Mutating a minibinder against a Bifidobacterium HigA protein

A phenylalanine, set in a helix directly after two glutamates, marked the binding site on the target, a HigA family addiction module antidote protein from Bifidobacterium. A 91-residue minibinder lay across this meeting of nonpolar and charged surface. All structures and binding changes described here came from a computer model's assessment of each variant's interface, and none was measured.

Target sequence: MFDSSTTTDETTSVVSDNTKSMSPAHDSPASANETAGVAMTDLLSTPGEILEEEFLSPLGISHYRLAKSIGVSQSAISDIIHGRRAITARMSLLLGMALGTGPHFWMNLQSTYDLKKAEAEGIPTIEPLIRKNA

Starting binder sequence: MKANLKLLEYYENESGTFEVRRTESREIEEVTEESFKELMESFGADDIEFSDEQLEEIVEKLKKLTKNGPGALALKDKKKNTIYVIQIIQD

The predicted pose of the binder on its target:
């Protein structure tokens, strides 16, 4: 019978709410015009989104094939694509060689993304040590 | 506003894998429909036909990418088994 094993649990939502990938409605054009809470998506693609959408997908390169080519784990590639892992300088060099983009491109994408994200999360106003004349 | 662009030309060979045939860099003064067409012509990729709607969409995407820093946009030439990736280099 089915009644005794699950009745004592409180409704603790153990859902990982961060599953943004695989959601077509999440990438809808409507969010491009409405920036409440998703401004980062409208202003700047993540480096992982650019890697997947503008390189791997059009070129038919699987995450496994890329990982094997540059000598990293497939999870490292998946983490970068889903925005859980930053592109390091070494990874930028490896991706640049594998895809022909040159050594700086991926690192530059990542650094720009990191700055925009930090600004969106809030940076306190501080008094400059070096004054700018008006 | 100026944009520094790099074209990557990927060609699908007989075994079905892509090769980089060439890379080229250009600087344009402003992203417009005309400057985009001139860019594709200068890369030797002017045989791609764009509808007015496609051209408008491409130009809007490139303007956004130029304003927001480095990015890329893939364009597929179905007639030639070629994919062009336009990289926008950070200002």
């Amino acid at each position: 019978m089915f009644d005794s094993s699950t009745t004592t649990d409180e409704t603790t939502s153990v859902v990982s709410d961060n599953t943004k990938s695989m959601s077509p409605a999440h990438d809808s054009p409507a969010s491009a015009n409405e920036t409440a809470g998703v401004a980062m998506t409208d202003l700047l693609s993540t480096p992982g989104e650019i890697l997947e959408e503008e390189f791997l997908s059009p070129l038919g390169i699987s995450h496994y094939r890329l990982a094997k080519s540059i000598g990293v784990s497939q999870s490292a590639i998946s983490d970068i694509i889903h925005g859980r892992r930053a592109i390091t300088a070494r990874m930028s060099l490896l991706l640049g060689m594998a895809l022909g983009t040159g050594p700086h491109f991926w690192m530059n994408l990542q650094s720009t993304y990191d700055l925009k994200k930090a600004e969106a999360e809030g940076i306190p106003t501080i008094e400059p040590l070096i004054r700018k004349n008006a | 506003m100026k944009a520094n662009l790099k074209l990557l030309e990927y060609y699908e060979n007989e075994s079905g894998t892509f090769e980089v045939r060439r890379t080229e860099s250009r600087e344009i003064e402003e992203v417009t429909e005309e400057s985009f067409k001139e860019l594709m012509e200068s890369f030797g990729a002017d045989d791609i036909e764009f509808s007015d709607e496609q051209l408008e969409e491409i130009v809007e995407k490139l303007k956004k990418l130029t304003k927001n820093g480095p990015g890329a946009l893939a364009l597929k030439d179905k007639k030639k088994n070629t994919i062009y990736v336009i990289q926008i280099i950070q200002d």

Each mutant was made from, and compared with, the best design up to that point, called the parent. The starting binder was the first parent, and all mutations were in the binder.

1. Ala72Ile/Ile83Tyr/Gln87Arg altered three contact residues: Ala72 had rested on target Phe55, Ile83 on target Pro58 and Leu59, and Gln87 on target Thr101 and Phe105. The mutant was predicted to be strongly deleterious. The model could not place it reliably on the target. Three larger side chains, one of them charged, may have been too much for a closely fitted, mostly nonpolar surface.

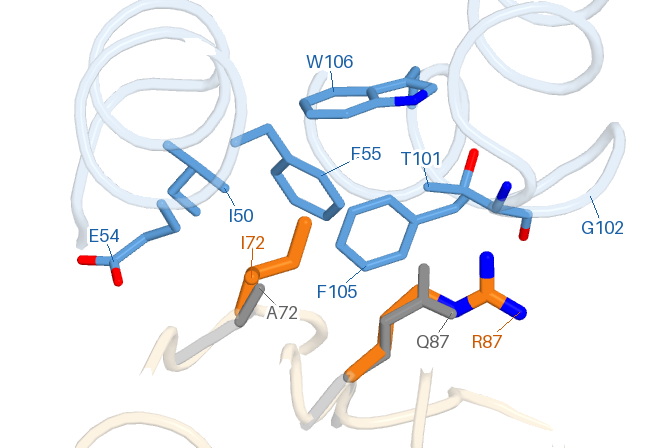
Ala72Ile and Gln87Arg near target Phe55, Thr101 and Phe105, with old side chains in gray, new ones in orange and target residues in blue. Only one of the repeated predictions is pictured each time, with dashes for its possible hydrogen bonds; the text counts only contacts that most of the models share.

2. Lys6Leu/Tyr10Asp changed the first strand. Lys6 had grazed target residues 100 to 102, while Tyr10 had lain against target Leu59 and hydrogen-bonded to the backbone of target Leu99. The predicted effect was strongly deleterious. The binder adopted a different orientation, with Leu6 brushing target Phe55 and Asp10 holding no lasting contact. Losing the tyrosine's ring and hydrogen bond was the likelier cause.

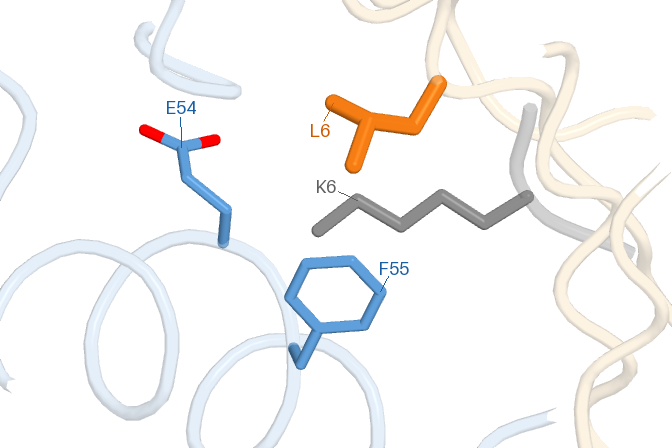
Lys6Leu beside target Glu54 and Phe55.

3. In Leu8His/Ile83Tyr/Gln90Thr, the replaced Leu8 had touched target Thr101, Ile83 had covered target Pro58 and Leu59, and Gln90 had hydrogen-bonded to target Thr112. This set, too, was predicted to be highly deleterious, and it gave no dependable complex. Tyr83 was shared with mutant 1, suggesting that a ring fitted poorly there, although neither mutant tested it alone.

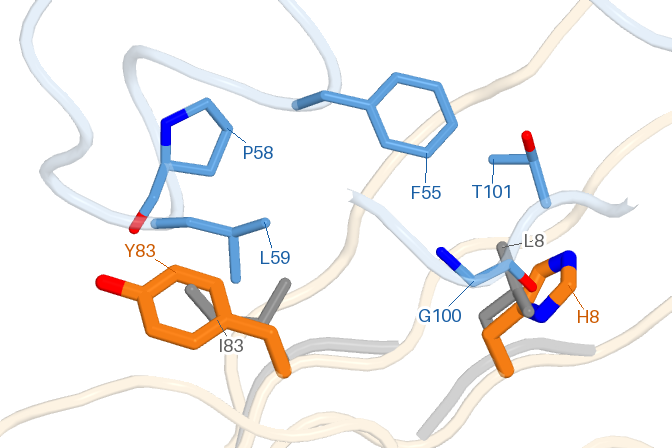
Ile83Tyr and Leu8His with target Pro58, Leu59 and Thr101.

4. Gly71Leu/Ile83Phe/Val85Trp enlarged three residues. Gly71 had lightly touched target Ile50, Phe105 and Leu109, Ile83 had met target Pro58 and Leu59, and Val85 had sat on target Phe55. The prediction was strongly deleterious. The binder's position became uncertain, plausibly through crowding, since hydrophobic bulk helps only where there is room for it.

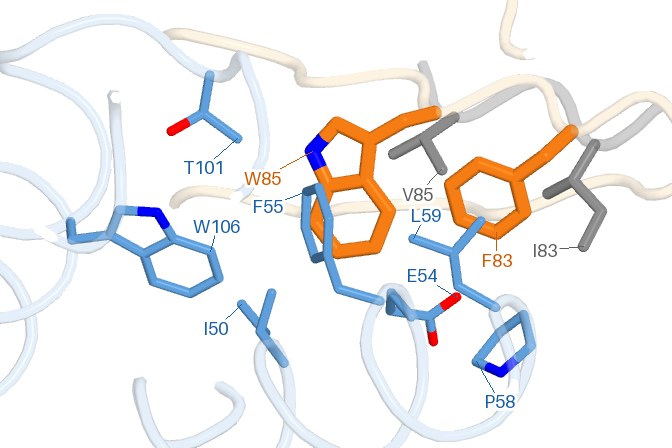
Val85Trp and Ile83Phe near target Phe55, Pro58 and Leu59.

5. Phe18Tyr/Pro70Val/Ala74Ile spanned the site. Phe18 had contacted target Leu59, and Pro70 target Asn108, Leu109 and Thr112. Ala74 had nestled against target Glu54 and Pro58, with a backbone hydrogen bond to that glutamate. The combination was predicted to be severely deleterious, and no trustworthy arrangement emerged. One possibility was that the branched Ile74 pushed its backbone away from the glutamate.

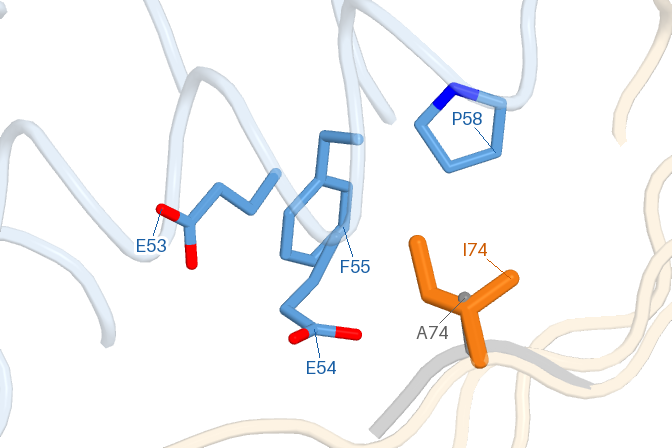
Ala74Ile among target Glu53, Glu54, Phe55 and Pro58.

6. Thr17His/Phe18Tyr/Ile88Ala replaced Phe18, which had leaned on target Leu59, and two marginal residues: Thr17 had skimmed target Arg65, and Ile88 target Phe105. It was predicted to be deleterious. The binder shifted, His17 and Tyr18 kept the old contacts, and Ala88 lost touch with the target. These small differences did not clearly explain the decline.

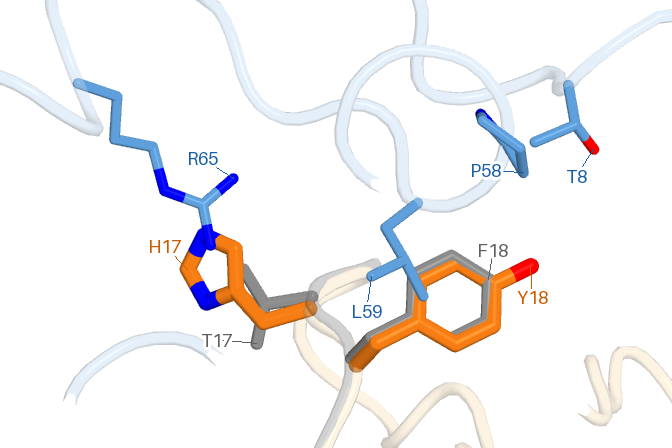
Phe18Tyr and Thr17His with target Leu59 and Arg65.

7. Before Lys6Tyr/Leu8Tyr/Gly71Met, Leu8 had rested on target Thr101, Lys6 had brushed the same target loop, and Gly71 had just reached target Ile50, Phe105 and Leu109. A strongly deleterious effect was predicted. With no reliable placement, the cause stayed open, though this mutant, like mutant 4, put a long side chain where glycine had none.

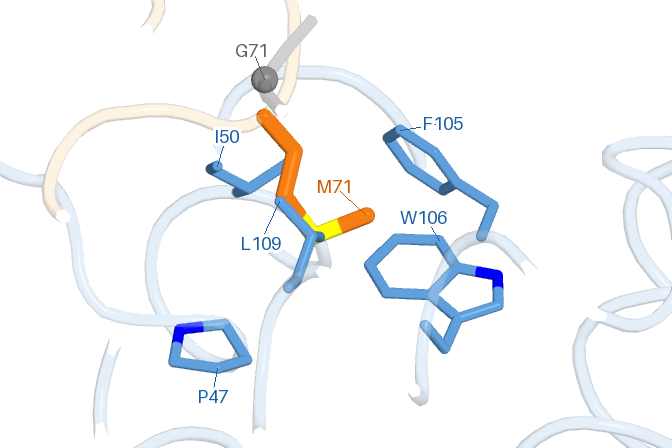
Gly71Met near target Ile50, Phe105 and Leu109.

8. Pro70Glu/Gln87Lys introduced two charges. Pro70 had lain along target Asn108, Leu109 and Thr112, and Gln87 against target Thr101 and Phe105. The pair was predicted to be highly deleterious, and the model settled on no convincing complex. Burying a charge without a partner is costly, which may have counted against both side chains on this uncharged patch.

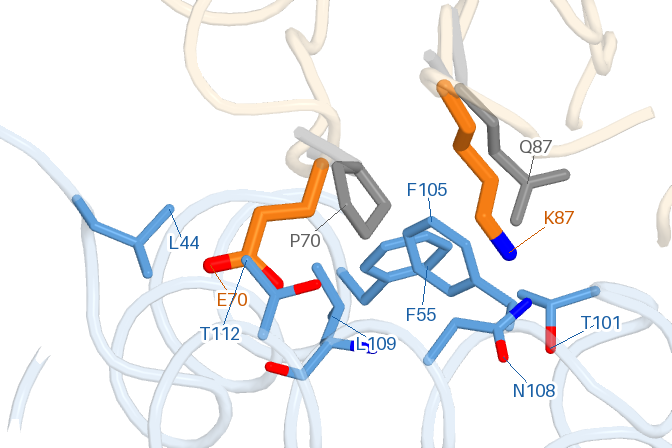
Pro70Glu and Gln87Lys with target Thr101, Phe105, Leu109 and Thr112.

9. Asn68Met/Gly71Tyr/Gln87Tyr changed Asn68, which had touched target Leu43, along with Gly71, at the fringe of target Ile50, Phe105 and Leu109, and Gln87, on target Thr101 and Phe105. The predicted result was strongly deleterious. In a shifted complex, Met68 kept target Leu43, Tyr87 kept target Phe105, and Tyr71 met target Ser45 and hydrogen-bonded to target Glu54. Other contacts formed too, but binder Ala72 left target Phe55 and binder Pro70 left target Asn108. Accommodating the rings apparently cost more than the new contacts returned.

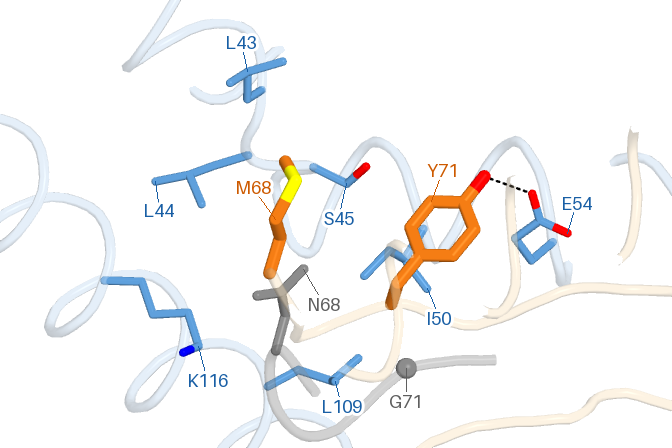
Asn68Met and Gly71Tyr near target Leu43, Ser45 and Glu54.

10. Ala74Ser/Gln87Leu replaced Ala74, which had touched target Pro58 and Glu54 and bonded to the latter through its backbone, and Gln87, which had lain on target Thr101 and Phe105. The mutant was predicted to be beneficial and became the parent. Ser74 gave up the proline contact but kept the backbone bond and added a second hydrogen bond to target Glu54. The binder shifted, bringing its Ala72 against that glutamate too. Leu87 retained both of the glutamine's partners. A small hydroxyl suits a carboxylate and leucine suits an aromatic ring, so either mutation or both could have helped.

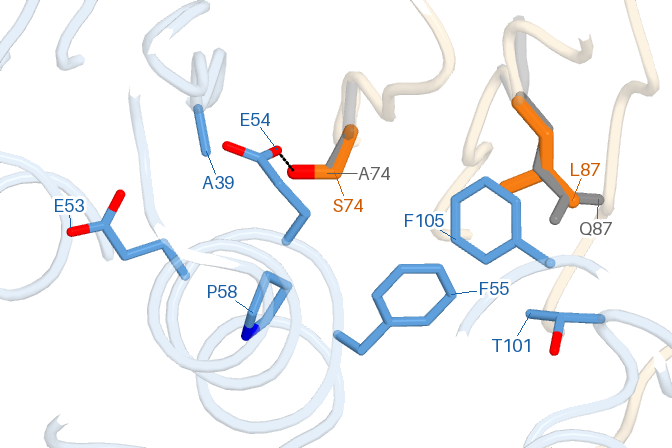
Ala74Ser and Gln87Leu with target Glu54, Thr101 and Phe105.

11. Tyr10Met/Gly71Tyr/Leu73Val was built on the new parent, where Tyr10 still engaged target Leu59 and the backbone of target Leu99. Gly71 had grazed target Phe105 and Leu109, and Leu73 target Glu54. It was predicted to be strongly deleterious and could not be positioned with confidence. Both the loss of Tyr10 and the enlargement of Gly71 echoed earlier setbacks, making each a suspect.

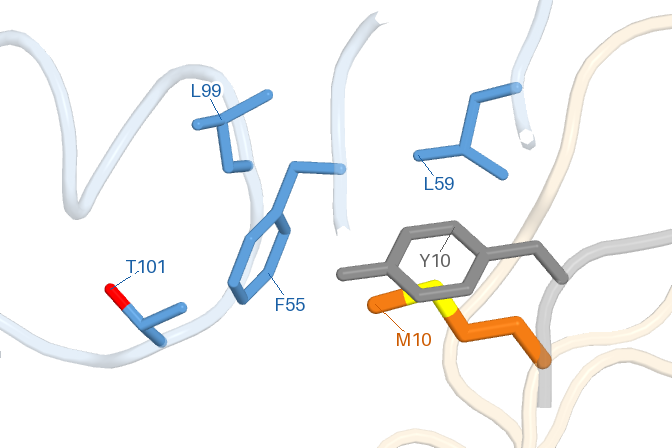
Tyr10Met near target Phe55, Leu59 and Leu99.

12. Leu8Phe/Phe50Leu/Ser74Leu replaced Leu8, which had contacted target Gly100 and Thr101, Phe50, which had no regular target partner, and Ser74, which had bonded twice to target Glu54. The prediction was severely deleterious, with no well-defined complex. Leucine lacks serine's hydroxyl and needs more space, so position 74 was a plausible source of the loss.

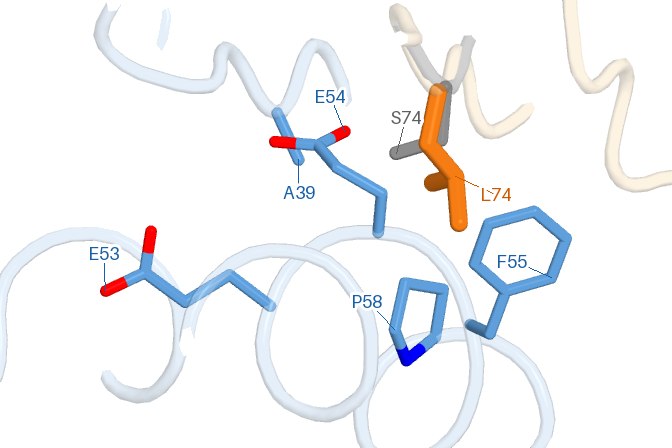
Ser74Leu beside target Glu53, Glu54 and Pro58.

13. Asn68Ile/Pro70Ile/Ile83Val installed three branched aliphatic residues. In this parent, Asn68 had made two hydrogen bonds to target Lys116, Pro70 had touched target Asn108, Leu109 and Thr112, and Ile83 target Pro58 and Leu59. The set was predicted to be beneficial and was carried forward as the parent. After a shift, Ile68 lay against target Leu44, Ile70 added target Phe105 to the proline's contacts, and Val83 held both earlier partners. Wider nonpolar contact probably outweighed the lost hydrogen bonds, though no mutation could be credited alone.

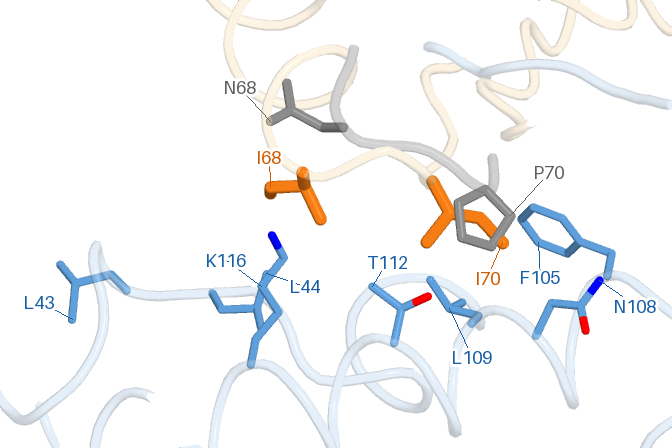
Pro70Ile and Asn68Ile with target Leu44, Phe105, Leu109 and Lys116.

14. Leu8Arg/Ile89Val exchanged Leu8, which had sat on target Thr101, and Ile89, which had made no consistent contact. The model predicted a deleterious effect. The binder moved, and Arg8 touched target Gly100 and hydrogen-bonded to its backbone. That bond may not have repaid the loss of leucine's fit against the threonine.

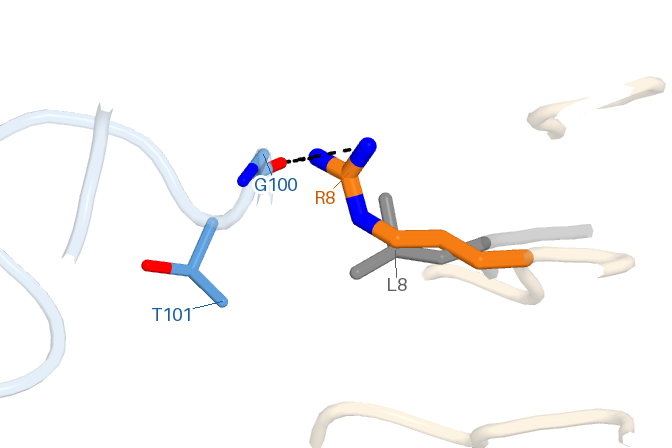
Leu8Arg next to target Gly100 and Thr101.

15. Val85Tyr/Ile86Glu changed two neighbors, of which only Val85 had steadily touched the target, at Phe55. This pair was also predicted to be deleterious. In the shifted complex Tyr85 lost contact, while Glu86 lay on target Phe55, close to the negative charge of target Glu54. Binder Ala72 left that glutamate, and binder Ile88 and Gln90 took over from Leu87 on target Phe105. Charge repulsion and a poorly fitting ring were both reasonable explanations.

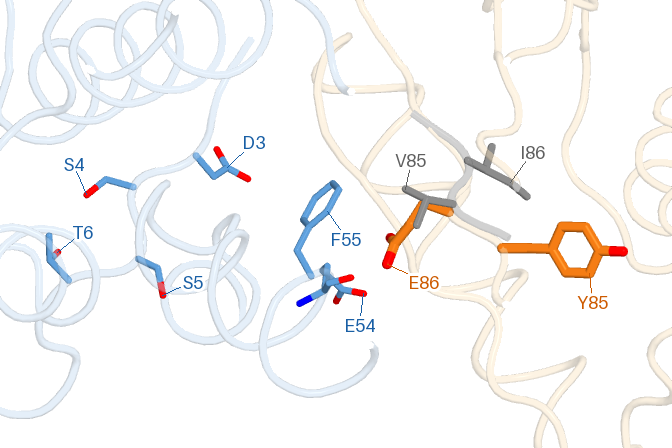
Ile86Glu and Val85Tyr near target Glu54 and Phe55.

16. Lys6Glu/Leu65Gln altered Lys6, which had only brushed target Thr101, and Leu65, a helix residue with no stable target contact. The mutant was predicted to be neutral, so the parent was kept. Neither new side chain engaged the target. As the binder shifted, its Arg22 gained a hydrogen bond to the backbone of target Thr101, and its Ala72 slipped off target Glu54. Both mutated positions seemed peripheral.

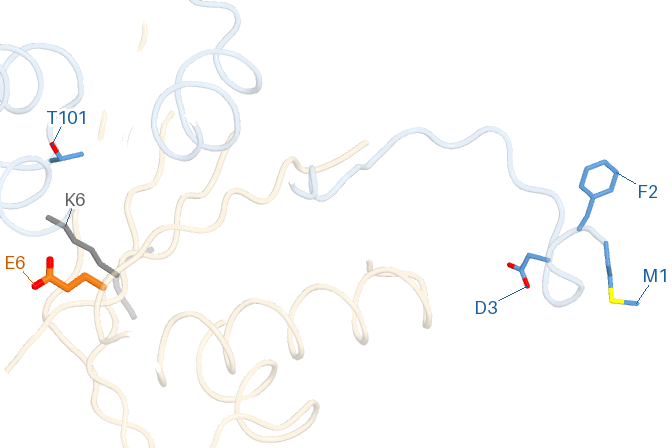
Lys6Glu with target Met1, Phe2, Asp3 and Thr101.

17. Ser74Thr/Tyr84Arg added a methyl group to the serine that had bonded to target Glu54 and replaced a strand tyrosine that had no lasting contact. The predicted outcome was strongly deleterious. The binder docked differently, with Thr74 disengaged. Arg84 formed a salt bridge with target Glu54, bonded to its backbone and lay on target Pro58 and Leu59. Threonine's branch may have fitted badly, or arginine may have competed for the glutamate.

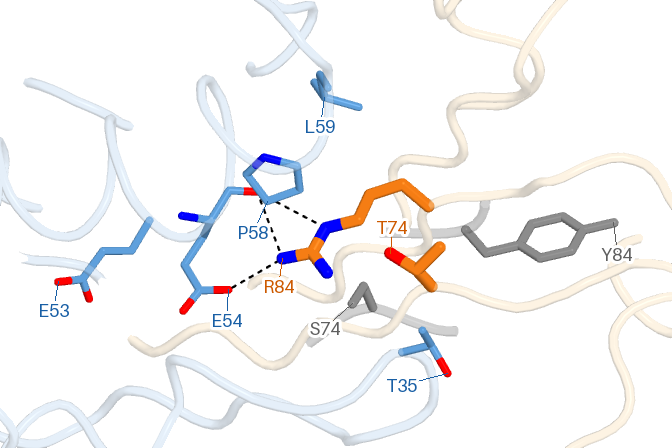
Ser74Thr and Tyr84Arg near target Glu54, Pro58 and Leu59.

18. Glu49Asp/Val83Ala/Gln90Tyr trimmed Val83, which had covered target Pro58 and Leu59, and changed two loop residues that had no persistent contact in this parent. It was predicted to be neutral and was not adopted. In a different binding orientation, Ala83 only grazed target Leu59, while Tyr90 rested on target Asn108 and hydrogen-bonded to target Thr112. A gain at one end of the site may have offset a loss at the other.

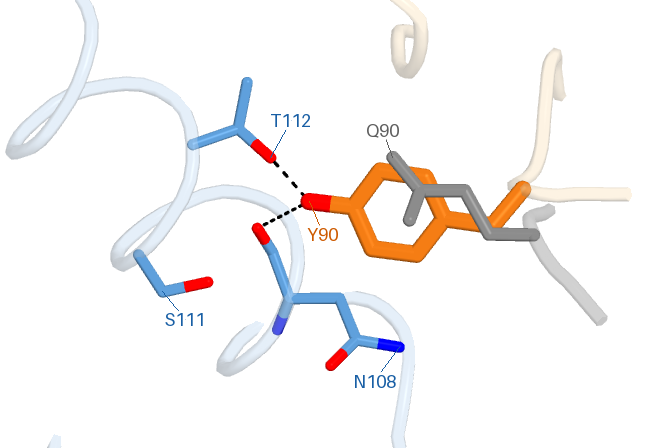
Gln90Tyr beside target Asn108, Ser111 and Thr112.

The best design overall was mutant 13, which carried Asn68Ile/Pro70Ile/Ala74Ser/Ile83Val/Gln87Leu. It was predicted to bind far better than the starting design, and its interface was modelled with confidence.

Final binder sequence: MKANLKLLEYYENESGTFEVRRTESREIEEVTEESFKELMESFGADDIEFSDEQLEEIVEKLKKLTKIGIGALSLKDKKKNTVYVILIIQD

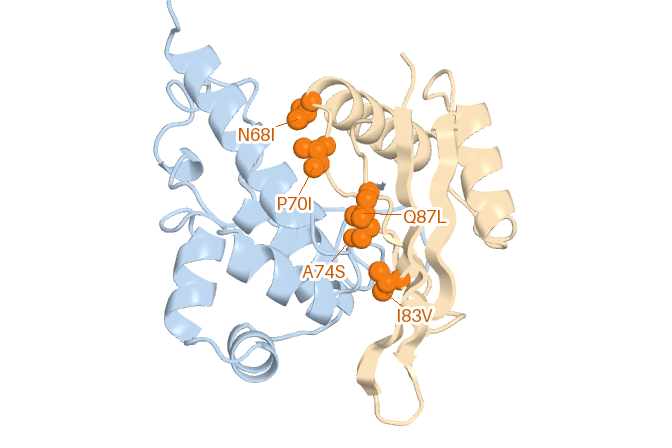
The final complex, with the target in pale blue, the binder in pale orange and the side chains that differ from the start as orange spheres.

The predictions favored medium-sized aliphatic side chains on the target's nonpolar surface: binder Ile68 on target Leu44, Ile70 across target Phe105, Asn108, Leu109 and Thr112, and Leu87 on target Thr101 and Phe105. Along the target helix from Glu54 to Leu59, they favored compact residues. Binder Ala72 and Val85 covered target Phe55, Val83 met target Pro58 and Leu59, and Ser74 bonded twice to target Glu54. Binder Leu8 on target Thr101 and the rings of Tyr10 and Phe18 on target Leu59 completed the packing, while binder Tyr10 and Lys76 hydrogen-bonded to the target backbone at Leu99 and Pro58, respectively.

Because every mutant combined several changes, what to avoid remained an inference. The predictions disfavored binders with large side chains at 71, aromatic rings at 83 or 85, anything larger than serine at 74, charges at 70, 86 or 87, or replacements for Leu8 and Tyr10. Overall, they favored a close nonpolar fit with a small hydrogen-bond donor at the target's glutamate, and extra polar contacts did not appear to make up for disturbing it.